Engineer: The target is a tautomerase family protein from Pseudonocardia, and the site spans helices, loops and a little strand.

Target sequence: MPFYQCTTQAGLLTDGQKADLAREITRIHCAATGAPESFVTVSYHEVSPADLYVAGEPSSASRITGLIRAGRPESVTLELLTGISHAWTTVTGRPESDIACFLQEIDARHVMEGGRVLPRPGEEQRWLAHQN

Starting minibinder, 73 residues: SEEEAALLLVKMMREEMSLLVEKTKDLPEKERNKIYREARKEFREMWEKNKGDSEEAKKEFEDFMFLIKLVFS

The predicted pose of the binder on its target:
Amino acid sequence: MPFYQCTTQAGLLTDGQKADLAREITRIHCAATGAPESFVTVSYHEVSPADLYVAGEPSSASRITGLIRAGRPESVTLELLTGISHAWTTVTGRPESDIACFLQEIDARHVMEGGRVLPRPGEEQRWLAHQN
Amino acid sequence: SEEEAALLLVKMMREEMSLLVEKTKDLPEKERNKIYREARKEFREMWEKNKGDSEEAKKEFEDFMFLIKLVFS
Repeated sequence: MPFYQCTTQAGLLTDGQKADLAREITRIHCAATGAPESFVTVSYHEVSPADLYVAGEPSSASRITGLIRAGRPESVTLELLTGISHAWTTVTGRPESDIACFLQEIDARHVMEGGRVLPRPGEEQRWLAHQN
Repeated sequence: SEEEAALLLVKMMREEMSLLVEKTKDLPEKERNKIYREARKEFREMWEKNKGDSEEAKKEFEDFMFLIKLVFS
């Protein structure tokens, strides 16, 4: 279910860097949560230099937003934020001051995958029993 | 029949998974999900050894395998 969205200036990342970063985000998410890799989505939104502002000025900064299932301990979200920020700097060679990472938690009952609304933590047995 | 045996196998796997989910509900997510990943792998192996040619049974097995992944996603 997790969906990571990377906003960056067009041309800042090569196709190879995009592939490397997407693999690292997937690895980090699965290590922190135990989730299967097949459900981790990473996308890139490239913008022109005129379309991103920081402090009211055009900026070459990058932003990573992760949409994840709610109900994990704060230690897990810290592991995700720290790991993803470091992976970005490692892949790009750019300073951490150029990246901000965000996590947005969503109720599992607001997520549909493969035509199935997901179970909340603790509802898995009941949810499995009601699937055909 | 071969189809009936394959459908029964899937039903047994569902029952085993339901019991496993209940037994593991209080474990940390990482530990629980590792157990589910290993169980899913064992279900795949058991299916491959005992499967017939039934399209219906295969569809139910693959749906069950997908449902397990959703549990630990």

Analyst: The structures and binding effects discussed here are all computed, not measured.

Engineer: The first binder mutant pairs N33T in helix 2 with L67K in helix 3. What do the original residues touch, and what changes?

Analyst: The starting binder has no reliable placement on the target, so its contacts are unknown. Expected affinity is about the same, and this mutant can't be placed either. The start remains the running best.

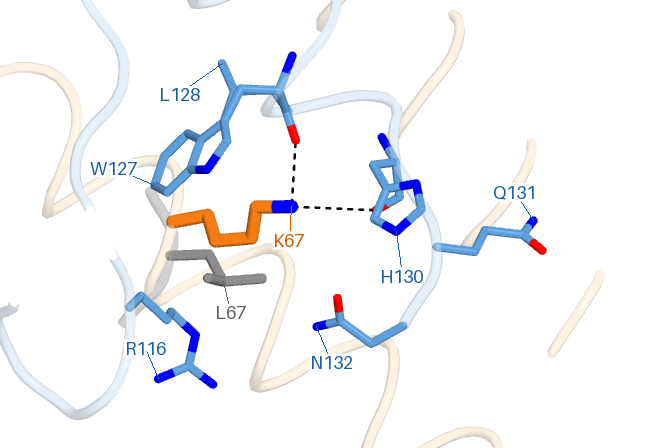
L67K near target Arg116, Trp127 and Leu128, with the old side chain gray, the new one orange and target residues blue. Here and below, any dashes link polar atoms that lie close in one sampled model; some don't hold up in repeat predictions, and the text doesn't count them.

Engineer: What about R32H in helix 2 with S73F at the tail?

Analyst: That pair is expected to reduce affinity. It gives up a positive charge and adds aromatic bulk, but there are no dependable contacts to say which matters.

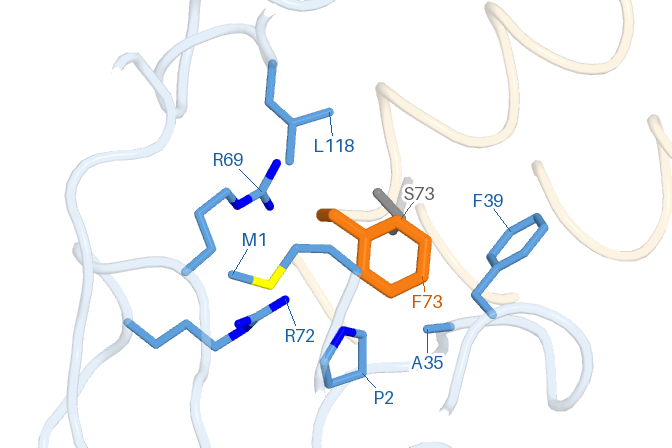
S73F with target Met1, Phe39, Arg69 and Leu118.

Engineer: And L70M, in helix 3?

Analyst: Predicted affinity falls. Methionine stays hydrophobic while losing leucine's branching, though the placement is too uncertain to blame shape.

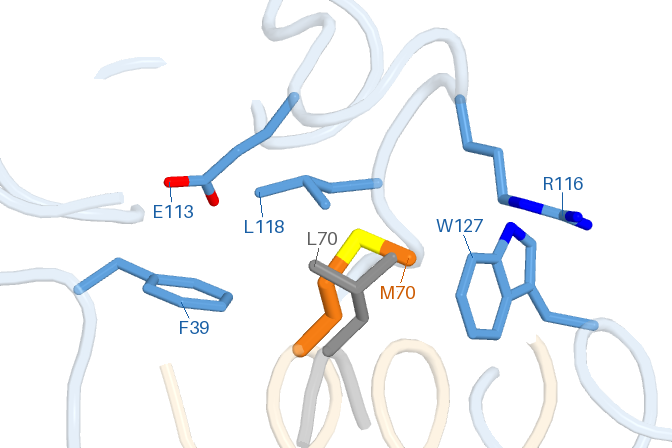
L70M with target Phe39, Leu118 and Trp127.

Engineer: Suppose that position gains a charge, L70K, while helix 2 loses one, K30Q.

Analyst: This too is expected to reduce affinity. Both mutants lacking Leu70 fare worse, hinting that leucine is useful, although K30Q may contribute.

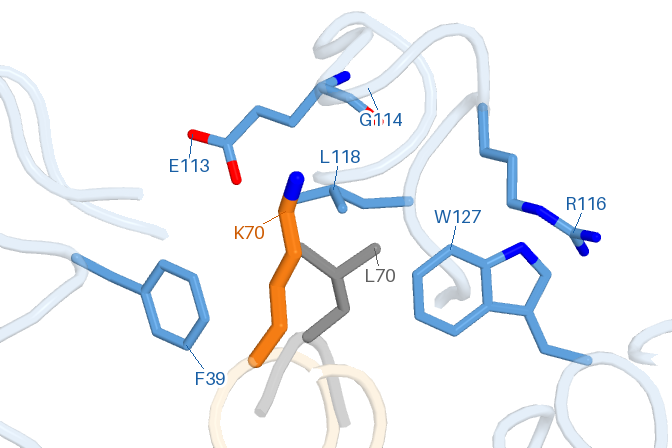
L70K with target Glu113, Arg116 and Trp127.

Engineer: What does trimming helix 3 with F66A do?

Analyst: Expected affinity is reduced. Removing the ring might cost packing, within the binder or against the target.

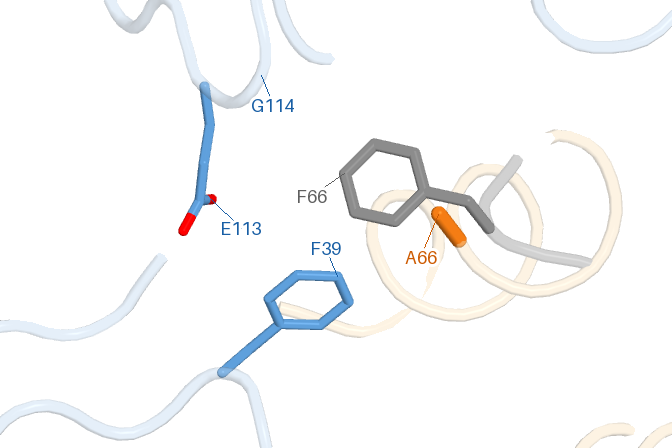
F66A with target Phe39, Glu113 and Gly114.

Engineer: How does R32N fare alone?

Analyst: It is expected to reduce affinity. Like histidine, asparagine lacks arginine's reach and full charge, so either property may count.

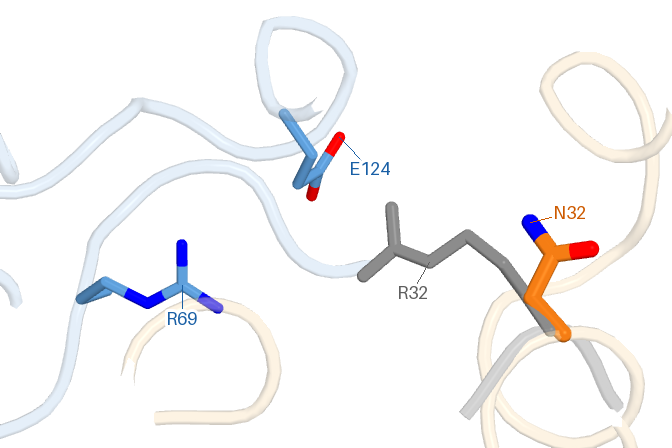
R32N with target Arg69 and Glu124.

Engineer: In helix 1, S18Q lengthens a polar side chain.

Analyst: Predicted affinity is essentially unchanged, and the binding position stays unresolved. The mutation isn't kept.

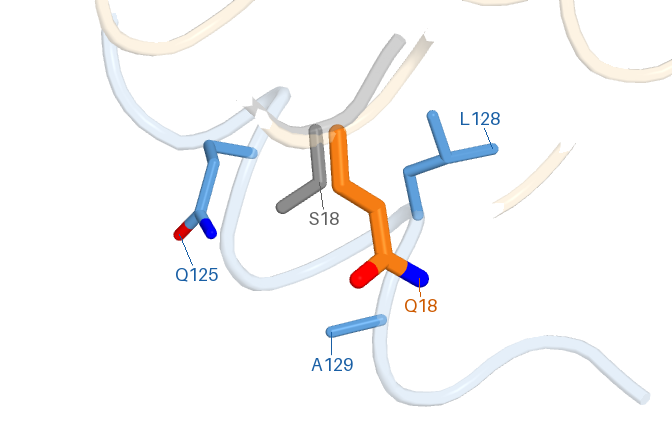
S18Q with target Gln125, Leu128 and Ala129.

Engineer: What if E29H removes an acid from helix 2?

Analyst: A reduction in affinity is expected. The negative charge may be useful, though no partner can be assigned here.

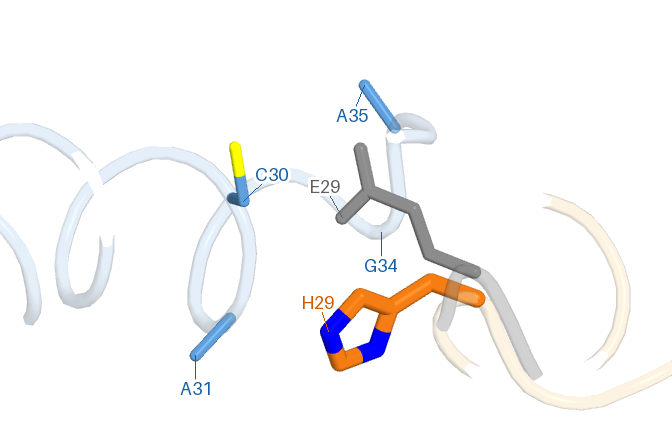
E29H near target Ala31 and Gly34, with the old binder laid onto the new pose.

Engineer: And reversing that charge with E29K, alongside R37K in the same helix?

Analyst: Again, predicted affinity drops. That fits a preference for Glu29, but the two mutations can't be separated.

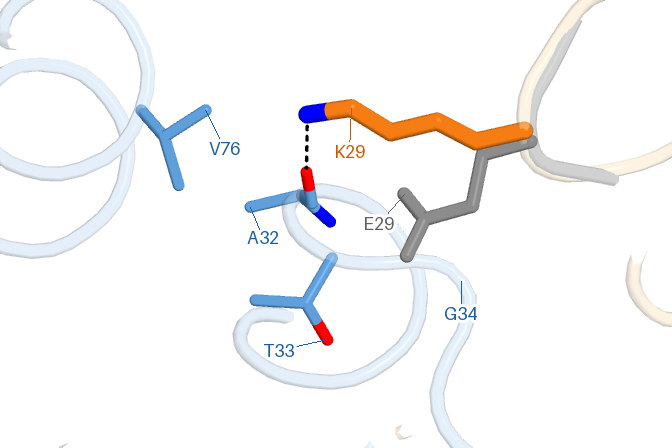
E29K near target Thr33 and Gly34, with the old binder laid onto the new pose.

Engineer: Next is N33T again, now with F66K.

Analyst: Together they are expected to reduce affinity. As with F66A, the missing ring is a plausible cause, without contacts to confirm it.

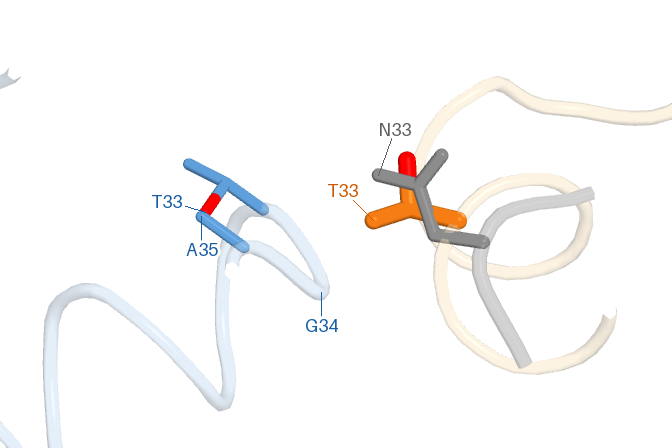
N33T with target Thr33, Gly34 and Ala35.

Engineer: What about replacing two serines, with S18M in helix 1 and S73N at the tail?

Analyst: Neither serine has known contacts. The pair is expected to enhance affinity and becomes the running best, now with a credible placement. Binder Met18 lies against target Leu128 and Ala129 and makes a backbone hydrogen bond to target Gln125. Binder Asn73 touches target Leu118 and hydrogen-bonds with the target's Arg69, Arg72 and the backbone of Pro119. Hydrophobic packing, a polar anchor or both could be responsible.

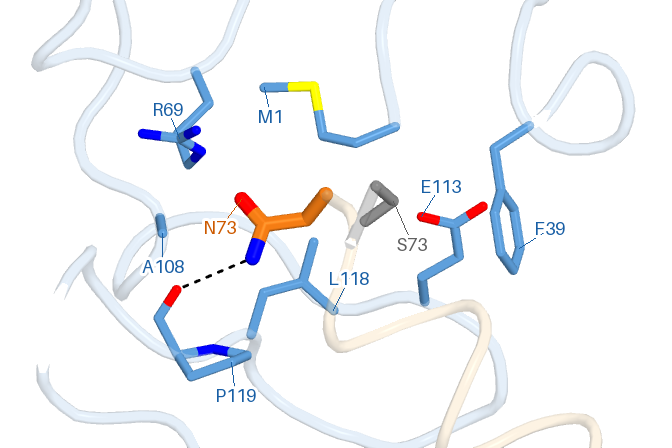
S73N with target Arg69, Leu118 and Pro119.

Engineer: Building on that, what do M17S and R37W do?

Analyst: In helix 1, Met17 rests on target Leu128, while helix 2's Arg37 hydrogen-bonds to the backbone of target Gly34. Replacing them is expected to reduce affinity. The placement becomes uncertain, perhaps because serine covers little surface and tryptophan can't mimic arginine's flexible hydrogen-bond donor.

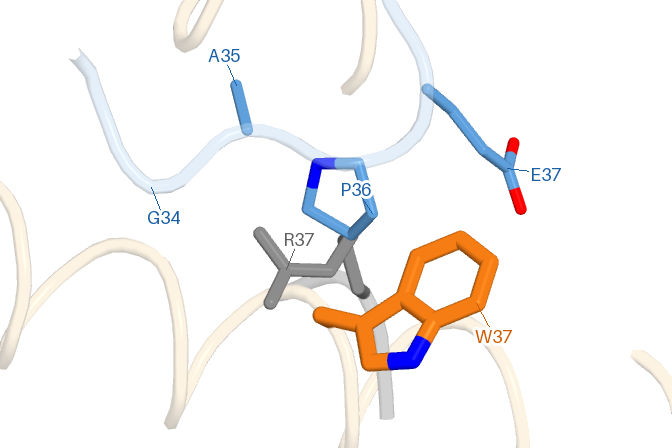
R37W with target Gly34, Ala35 and Pro36.

Engineer: How about E29F with N33S?

Analyst: Binder Glu29 forms salt bridges with target Arg69 and Arg72, and binder Asn33 bonds to the target backbone at Thr33 and touches Gly34. This mutant is expected to reduce affinity sharply, and it has no trustworthy pose. Phenylalanine cannot form salt bridges, and serine may be too short to reach the backbone.

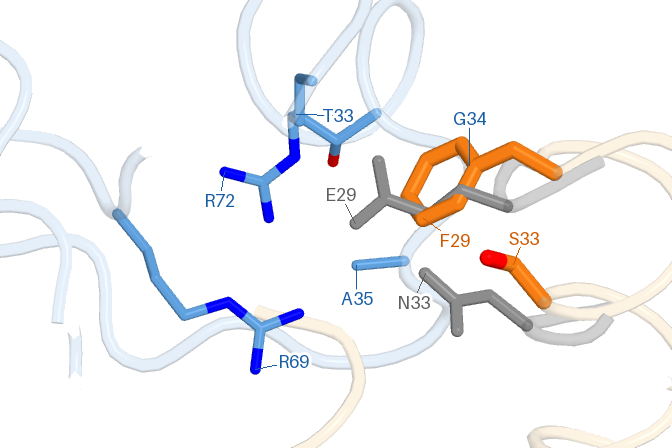
E29F and N33S with target Thr33, Gly34, Arg69 and Arg72.

Engineer: And K69M in helix 3 with N73Q?

Analyst: Binder Lys69 hydrogen-bonds to target Ser38 and touches target Phe39, while Asn73 holds the tail's polar network. Expected affinity hardly moves, so neither mutation is kept. The methionine meets target Pro36 and Phe39. The glutamine bonds to the target's Glu113 and Met1 backbone, while binder Leu70 loses contact with that glutamate. The gains and losses may cancel.

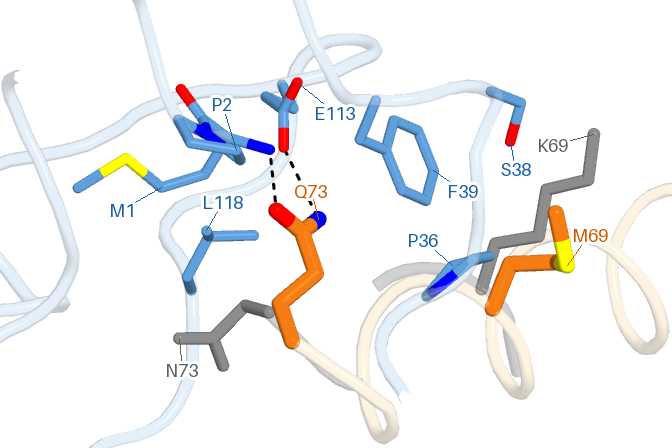
N73Q and K69M with target Met1, Pro36, Phe39 and Glu113.

Engineer: What of E22K in helix 1 plus L70I?

Analyst: Binder Glu22 touches target Gln125, and binder Leu70 nestles among target Phe39, Glu113, Arg116, Leu118 and Trp127. Predicted affinity declines, and the placement is no longer dependable. Isoleucine branches closer to the backbone and may fit poorly, consistent with the other Leu70 replacements, but the charge reversal could also matter.

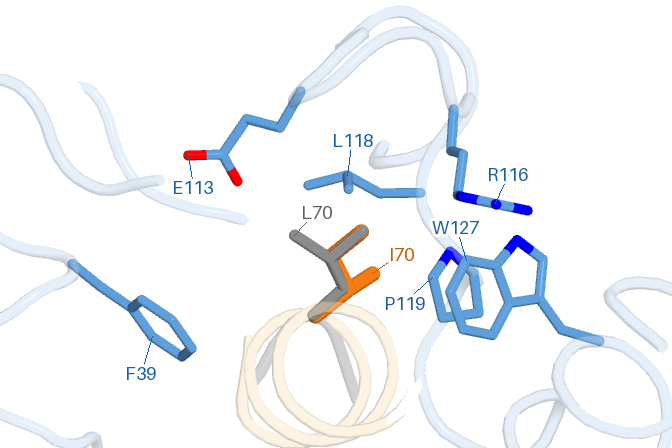
L70I with target Phe39, Arg116, Leu118 and Trp127.

Engineer: What if E22Q just neutralizes the residue touching target Gln125?

Analyst: No real change in affinity is expected, and the running best stands. Binder Gln22 gains a hydrogen bond to target Gln125, possibly offset by binder Met18 losing its own and binder Phe66 leaving target Phe39.

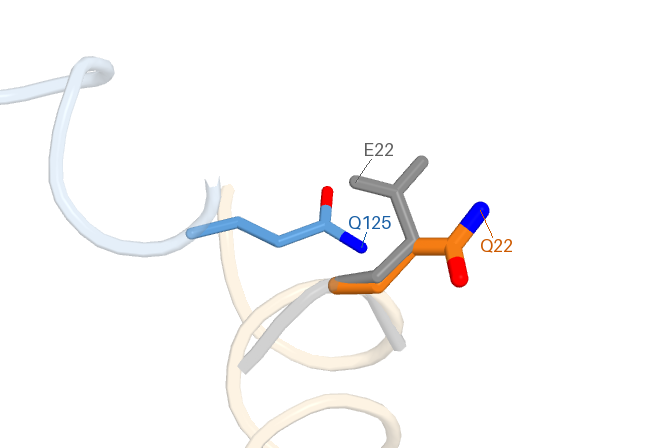
E22Q with target Gln125.

Engineer: Take K69D with V71K, both in helix 3.

Analyst: The lysine contacts target Ser38 and Phe39, and the valine sits against target Glu124 and Trp127. A large reduction in affinity is expected, with no reliable pose. Aspartate lacks the long hydrocarbon stretch that lysine and methionine share, and Lys71 may put charge where nonpolar packing is needed. Either could dominate.

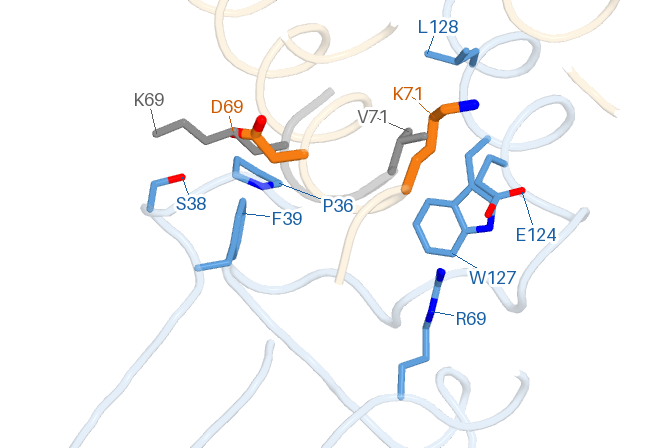
V71K and K69D with target Ser38, Phe39, Glu124 and Trp127.

Engineer: V21L adds one carbon in helix 1. What happens?

Analyst: Binder Val21 touches target Glu124 and Gln125. Leucine is expected to enhance affinity and joins the running best. It keeps both contacts and also reaches target Leu128, which probably explains the gain. Elsewhere, binder Met18, Phe72 and Asn73 gain packing, while binder Glu22, Phe66 and Leu70 lose some.

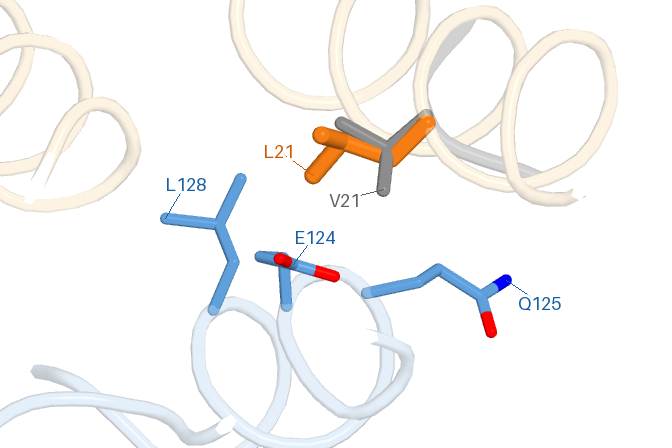
V21L with target Glu124, Gln125 and Leu128.

Engineer: And F72M, at the end of helix 3?

Analyst: Binder Phe72 lies across target Ala35, Pro36 and Phe39. The mutation is expected to enhance affinity and is carried forward. Methionine touches only target Pro36, but binder Phe66 and Leu70 regain target Phe39, and binder Lys69 also reaches that proline. Binder Arg32 no longer sits close to the like charge of target Arg69. The slimmer side chain may let its neighbors settle better, although binder Lys30 and Leu70 lose contact with target Thr33 and Glu113, respectively.

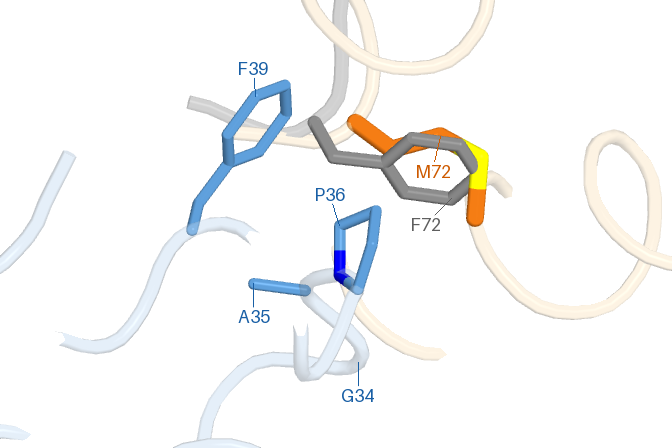
F72M with target Ala35, Pro36 and Phe39.

Engineer: Which design is best overall?

Analyst: The one carrying S18M, V21L, F72M and S73N, with predicted affinity far above the start.

Its sequence: SEEEAALLLVKMMREEMMLLLEKTKDLPEKERNKIYREARKEFREMWEKNKGDSEEAKKEFEDFMFLIKLVMN

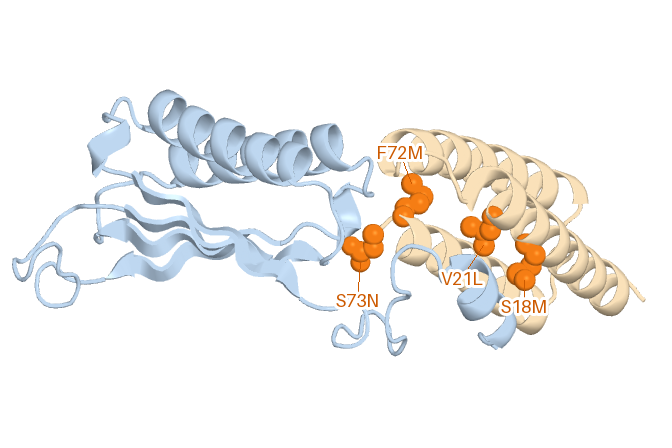
The final complex, with the target pale blue, the binder pale orange and side chains that differ from the start as orange spheres.

Engineer: So what does this target want from a binder?

Analyst: The predictions favor hydrophobic packing bordered by polar anchors. In helix 1, binder Met17, Met18 and Leu21 supply nonpolar side chains long enough to reach target Leu128. In helix 3, binder Phe66, Leu67, Leu70 and Val71 cover the surface around target Phe39 and Trp127, supported by a long side chain at 69 and methionine rather than phenylalanine at 72.

For anchors, they favor binder Glu29 facing target Arg69 and Arg72, binder Arg32 facing target Glu124, and binder Asn33 and Arg37 bonding to the target backbone around Gly34. An amide suits the binder's tail.

They argue against removing the binder's charges at 29 and 32, or replacing its Phe66 or Leu70. An acid at 69 and a charge at 71 also look risky, although those two appear only together.